Scientist: Which surface of the target, an acetyltransferase, does this 91-residue minibinder cover?

The target sequence is: MEIEQALKSDADDLAYLIDIAGEGMPQYLWSKLADPGQGALALGAQRAAREEGGFSYRNALVCRDRGNVLGMIIAYRLPAPYVVGDLNDYPEIVQPLIQLESKAPGSWYINAVATYEAARGQGVARMLMLEAQEKGRLAGCSLASLIVASGNKSARHLYKQLGYEDVASEPIIEYPGCPYGGDWLLMTKQLEG

The starting binder is: QNIDEVELSSNFKRLLRRLRVTERQARQAAKIIRQAVREGKNVSAVLKILRRFLRREGVELSPDDAFFLLAGISYDFGIKIQVLPFLGLGN

Predicted structure:
């Protein structure tokens, strides 16, 4: 079981796991762009296969065992300054996320982390988080950040064990397939050299 | 990359038809957006520029439709803009 840089050929796994990490928002947004016969996840995989963009495989690490992807993590540095502009230019469902991101400018932002259900309970997400945090420290970031649904108790428990603290919240604006009510929570951790 | 020579994807053509935006308008929008991105404008400013251009062309887009059109333009024309801050979620 090894943590490694994602390959372009991992794009289908990445799209599926990104949607899990995003609580179904990725698939909903992708569905607005997909052809009728293609499906939202196929479009997501095309986006993951790009050389650039936040969902690019180049921003991802995977946990691989015997050729199988068990989980993934996407992390990158947020801009500093983080200039929001006018929130009303964004879809309403995205606005709370933009507000929260803007409170952690320049941080090493963990955009998505997820594991396949069959791989849960093996410490995969913990290992991915530790490796991504090390990359952030080596990139010169002093703070790591993430956003999690308040109702996702298991993820919040893991992040607190890893030293993340709640710093802000915004109400979730419901979208089709949204699994939780409640809030999006911004959590942060100091990255010590 | 020459925007006028880009082969538009079926996904993008379908989006354009739904929004009643012509391929000519989309290519002109892409040129304007590429310049705005090169000038360092943020996503909000780029969305305003996009909506303003199309309004002059007689096309009124909601914020959602402008957002999705920008995502499609970014993908098909290879314009480097972060449209993705909407996905900062943990497991």
């Amino acid at each position: 079981m090894e943590i490694e840089q994602a390959l372009k050929s991992d794009a289908d796994d990445l799209a599926y796991l990104i949607d899990i990490a995003g609580e179904g928002m990725p698939q909903y947004l992708w569905s607005k762009l997909a052809d009728p016969g293609q499906g939202a996840l196929a479009l997501g995989a095309q986006r993951a296969a790009r050389e650039e963009g936040g969902f690019s495989y180049r921003n991802a690490l995977v946990c691989r065992d015997r050729g199988n992807v068990l989980g993934m993590i996407i992390a990158y540095r947020l801009p500093a300054p983080y200039v929001v502009g006018d929130l009303n230019d964004y879809p309403e469902i995205v606005q709370p996320l933009i507000q929260l991101e803007s409170k952690a400018p320049g941080s090493w932002y963990i955009n998505a982390v997820a594991t396949y259900e069959a791989a849960r309970g093996q410490g995969v997400a913990r290992m991915l988080m530790l490796e991504a945090q090390e990359k952030g420290r080596l990139a010169g970031c002093s703070l790591a950040s993430l956003i999690v649904a308040s109702g996702n108790k298991s993820a919040r428990h893991l992040y607190k064990q890893l030293g993340y603290e709640d710093v802000a919240s915004e109400p979730i604006i419901e979208y089709p397939g949204c699994p939780y009510g409640g809030d999006w929570l911004l959590m942060t951790k100091q990255l010590e050299g | 990359q020459n925007i006028d020579e880009v082969e538009l994807s079926s996904n993008f053509k379908r989006l354009l038809r739904r929004l009643r935006v012509t391929e000519r308008q989309a290519r002109q929008a892409a040129k304007i957006i590429r310049q705005a991105v090169r000038e360092g404008k943020n996503v909000s400013a780029v969305l305003k520029i996009l909506r303003r251009f199309l309004r002059r062309e007689g096309v009124e887009l909601s914020p959602d439709d402008a957002f999705f059109l920008l995502a499609g333009i970014s993908y098909d024309f290879g314009i480097k803009i972060q449209v993705l801050p909407f996905l900062g979620l943990g497991n």

Colleague: It covers helices and loops that present hydrophobic side chains, including L29, L33, Y90 and I98, alongside charged ones such as D35, R47, D86 and D89. All structures and outcomes here are computed, and none is confirmed by experiment.

Scientist: What does F86->N do in the binder's fifth helix?

Colleague: Predicted binding is essentially unchanged. The phenylalanine only grazes target M25, L97 and E101, while asparagine rests against target N111, so there is probably little to lose. The starting design remains the running best.

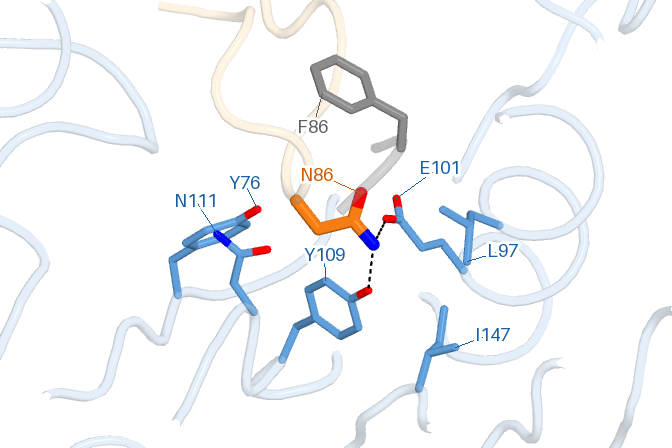
F86->N near target L97, E101 and N111, with the old side chain in gray overlaid on the new pose, the new one in orange and target residues in blue. Only one of the repeated predictions is pictured each time, with dashes for its possible hydrogen bonds; the text counts only contacts that most of the models share.

Scientist: And N11->M, in the first helix?

Colleague: It is predicted to be neutral and is not kept. Asparagine hydrogen-bonds to target D35 and Q38, whereas methionine leans on target L33. Hydrophobic contact may offset the lost bonds.

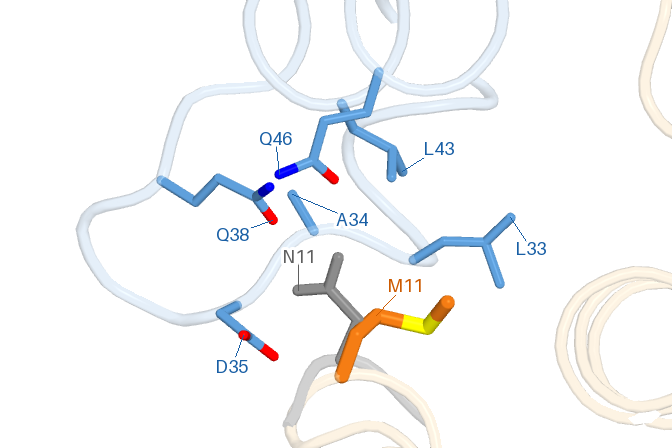
N11->M near target L33, D35 and Q38.

Scientist: What if N11->M comes with V43->R, in the third helix?

Colleague: Computed binding holds level, so neither stays. Methionine now meets target L43. Arginine lies against target Y90, as valine does, and adds a hydrogen bond to it, while binder S10 loses its bond to target D35.

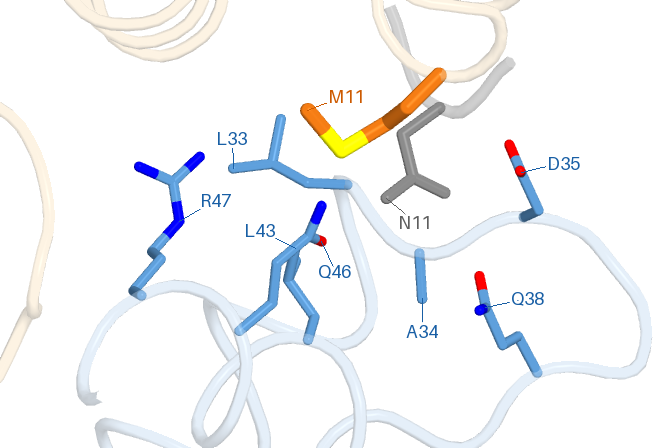
N11->M near target D35, Q38 and L43.

Scientist: How about F67->V, in the fourth helix?

Colleague: Predicted binding is greatly reduced, so phenylalanine stays. Its ring spans target Y90 and P91, but valine reaches only P91. Aromatic rings fit well against tyrosine and proline, and valine is probably too short to cover both. Binder S10 and N11 also lose contacts with target D35.

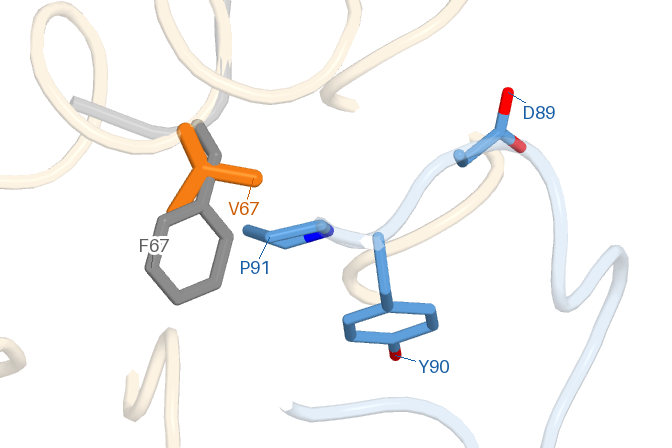
F67->V near target D89, Y90 and P91.

Scientist: What about R14->Y, in the first helix, with V43->A?

Colleague: The pair is expected to enhance affinity greatly, and this design becomes the running best. Tyrosine lies on target D35 and P36 just as arginine does, and alanine retains valine's contact with target Y90. Elsewhere, binder N11 gains target L43 and binder A71 gains target L33, though some contacts with target D35 go. A ring may suit the proline, or a smaller side chain may let the binder settle closer, but neither substitution is tested alone.

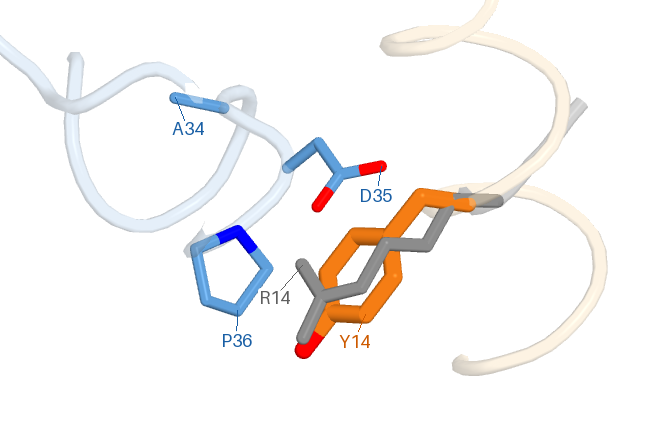
R14->Y near target A34, D35 and P36.

Scientist: How does F86->N behave on this background?

Colleague: It leaves predicted binding about where it is and is set aside. Phenylalanine here contacts target G22, M25 and L97. Asparagine exchanges that for a hydrogen bond from its backbone to target N111, apparently an even trade.

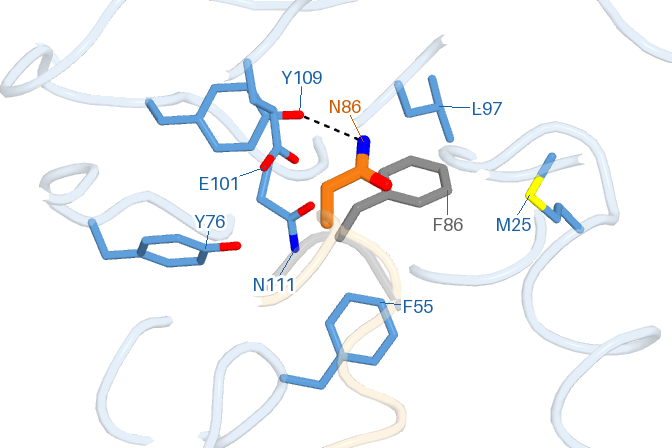
F86->N near target M25, L97 and N111.

Scientist: And K48->S in the third helix, with L84->Q in the fifth?

Colleague: Computed binding goes down, so both are dropped. Lysine forms salt bridges with target D86 and D89, while serine hardly reaches D89. Glutamine replaces leucine's hydrophobic contact with target I98 by a hydrogen bond to target Y76. The binder also shifts on the target, so the cause is hard to assign.

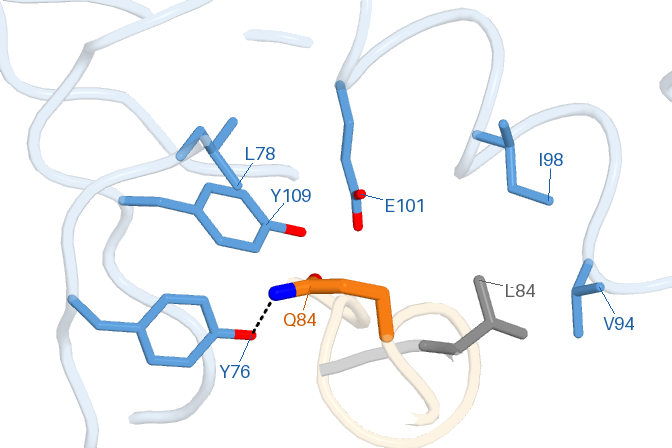
L84->Q near target Y76 and I98.

Scientist: What does K48->N do alone?

Colleague: It is predicted to diminish binding, and lysine is retained. Asparagine also forfeits the salt bridges and only brushes target D89. This acidic patch seems to want a long, positively charged side chain, which could also account for the result with serine.

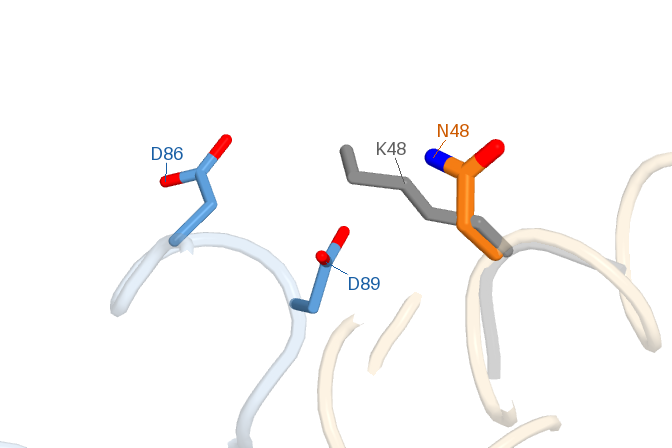
K48->N near target D86 and D89.

Scientist: How do N11->Q and Y14->F fare together?

Colleague: Predicted binding is about the same, so the running best stands. Glutamine keeps contact with target A34 but hydrogen-bonds to target Q46 in place of D35 and Q38. Phenylalanine covers target D35 and P36 like tyrosine, suggesting that the hydroxyl is dispensable.

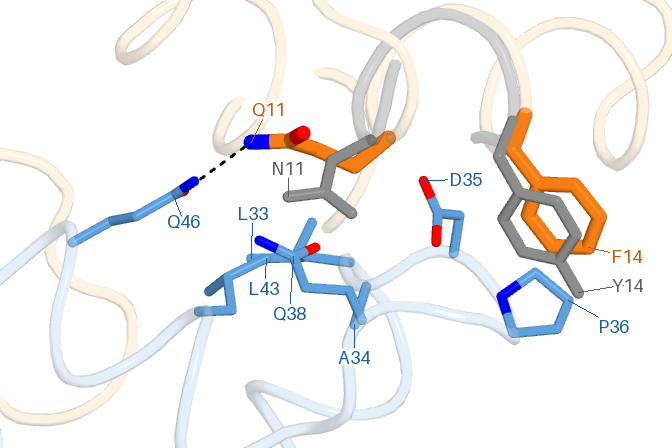
N11->Q and Y14->F near target A34, D35, P36 and Q46.

Scientist: What about P63->V, in the fourth helix?

Colleague: Predicted binding is improved, making this design the running best. Proline merely skims target N88 and D89, whereas valine sits against D89 and Y90. Binder V83 also gains contact with target Y90 and I98. Fuller packing around that tyrosine is a plausible reason.

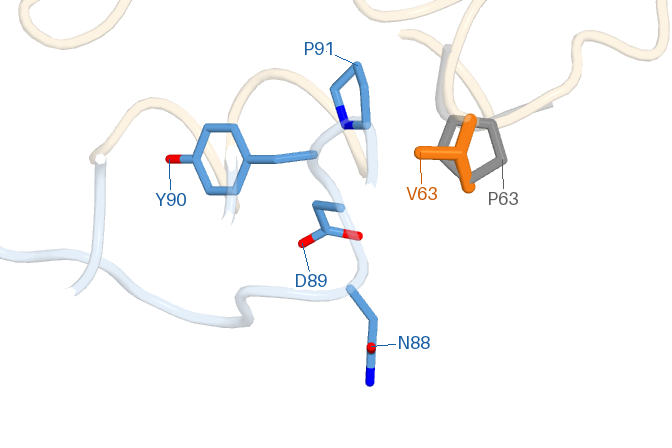
P63->V near target N88, D89 and Y90.

Scientist: And P85->S with F86->N, both in the fifth helix?

Colleague: Computed binding goes up, and both join the running best. Proline has only marginal contact around target G54. Serine has the backbone NH that proline lacks, and it forms a backbone-to-backbone hydrogen bond with that glycine. Asparagine gives up phenylalanine's packing against target Y76, L78, P79 and Y82 for hydrogen bonds to target Y76, Y82 and E101, plus one from its backbone to target N111. Since F86->N alone is predicted to be neutral on earlier backgrounds, serine may help position it, but no design isolates serine's share.

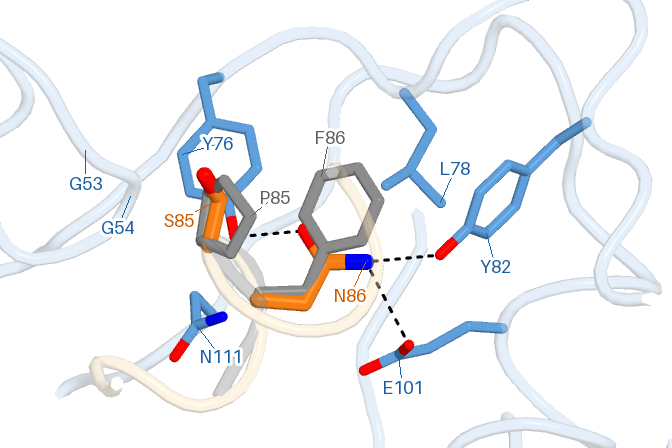
P85->S and F86->N near target G54, Y76, Y82, E101 and N111.

Scientist: What happens with L15->Y in the first helix and L87->W in the fifth?

Colleague: Together they are predicted to be deleterious, so both leucines stay. Binder position 15 scarcely meets the target either way. Tryptophan keeps leucine's contacts with target L29 and V94 and adds L97, but binder A71 loses target L33, and binder N11 loses packing against target A34 and D35. Extra bulk at either position may disturb the fit.

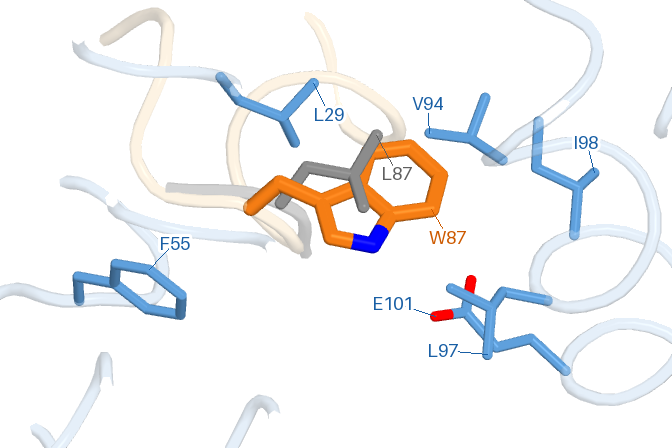
L87->W near target L29, V94 and L97.

Scientist: How does N11->D fare?

Colleague: It is predicted to be neutral and is not carried forward. Asparagine here hydrogen-bonds to the backbone of target L33, while aspartate bonds to target Q38 and the D35 backbone. It also brings a negative charge close to that acidic residue, which may cancel any benefit.

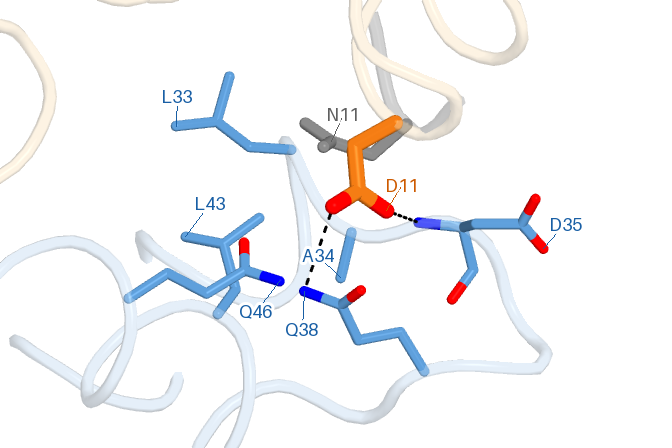
N11->D near target L33, D35 and Q38.

Scientist: And D64->Y, in the fourth helix?

Colleague: Computed binding hardly moves, so aspartate stays. Both side chains rest on target P91, and the larger ring finds no further partner, which may be why it adds nothing.

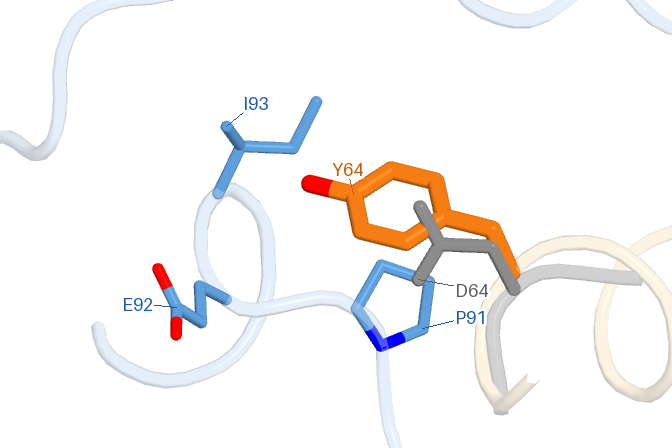
D64->Y near target P91, E92 and I93.

Scientist: What about N11->S with N42->D, in the loop before the third helix?

Colleague: Predicted binding is effectively unchanged, and neither is kept. Serine trades asparagine's contacts with target L33, A34, D35 and L43 for a hydrogen bond from its backbone to D35. Aspartate settles against target V83, which binder N42 only grazes. These contacts do not reveal whether the effects are small or cancel.

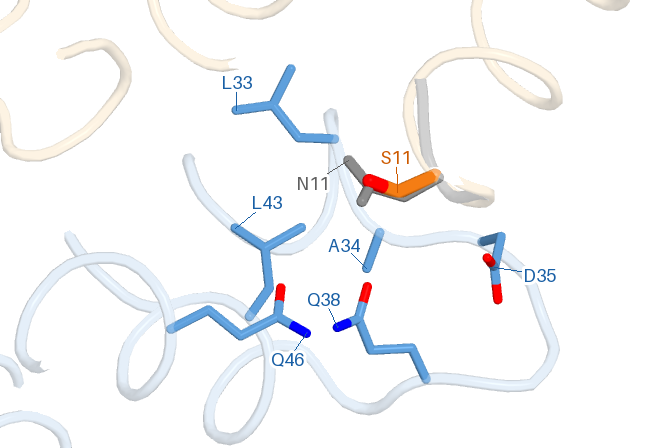
N11->S near target L33, A34, D35 and L43.

Scientist: Which design is best overall?

Colleague: The one carrying R14->Y, V43->A, P63->V, P85->S and F86->N. Its predicted binding is greatly improved over the start, and its interface is modelled with confidence.

Its sequence is: QNIDEVELSSNFKYLLRRLRVTERQARQAAKIIRQAVREGKNASAVLKILRRFLRREGVELSVDDAFFLLAGISYDFGIKIQVLSNLGLGN

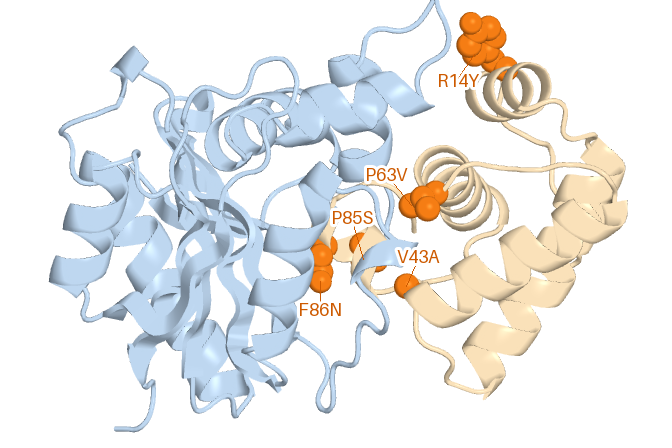
The whole final complex, with the target in pale blue, the binder in pale orange and side chains that differ from the start as orange spheres.

Scientist: So what does this target want from a binder?

Colleague: The predictions favor an aromatic ring at binder position 67 over target Y90 and P91, lysine at 48 facing target D86 and D89, and a compact hydrophobic side chain at 63 against target D89 and Y90. They also favor two pairs: an aromatic at binder 14 with alanine at 43, and serine at 85 with asparagine at 86, the latter pair hydrogen-bonding to target G54, Y76, Y82 and E101. Binder positions 11 and 64 tolerate the substitutions tried without gaining from them. The predictions argue against shrinking binder F67, replacing K48 with a short neutral residue, or enlarging L15 and L87 together.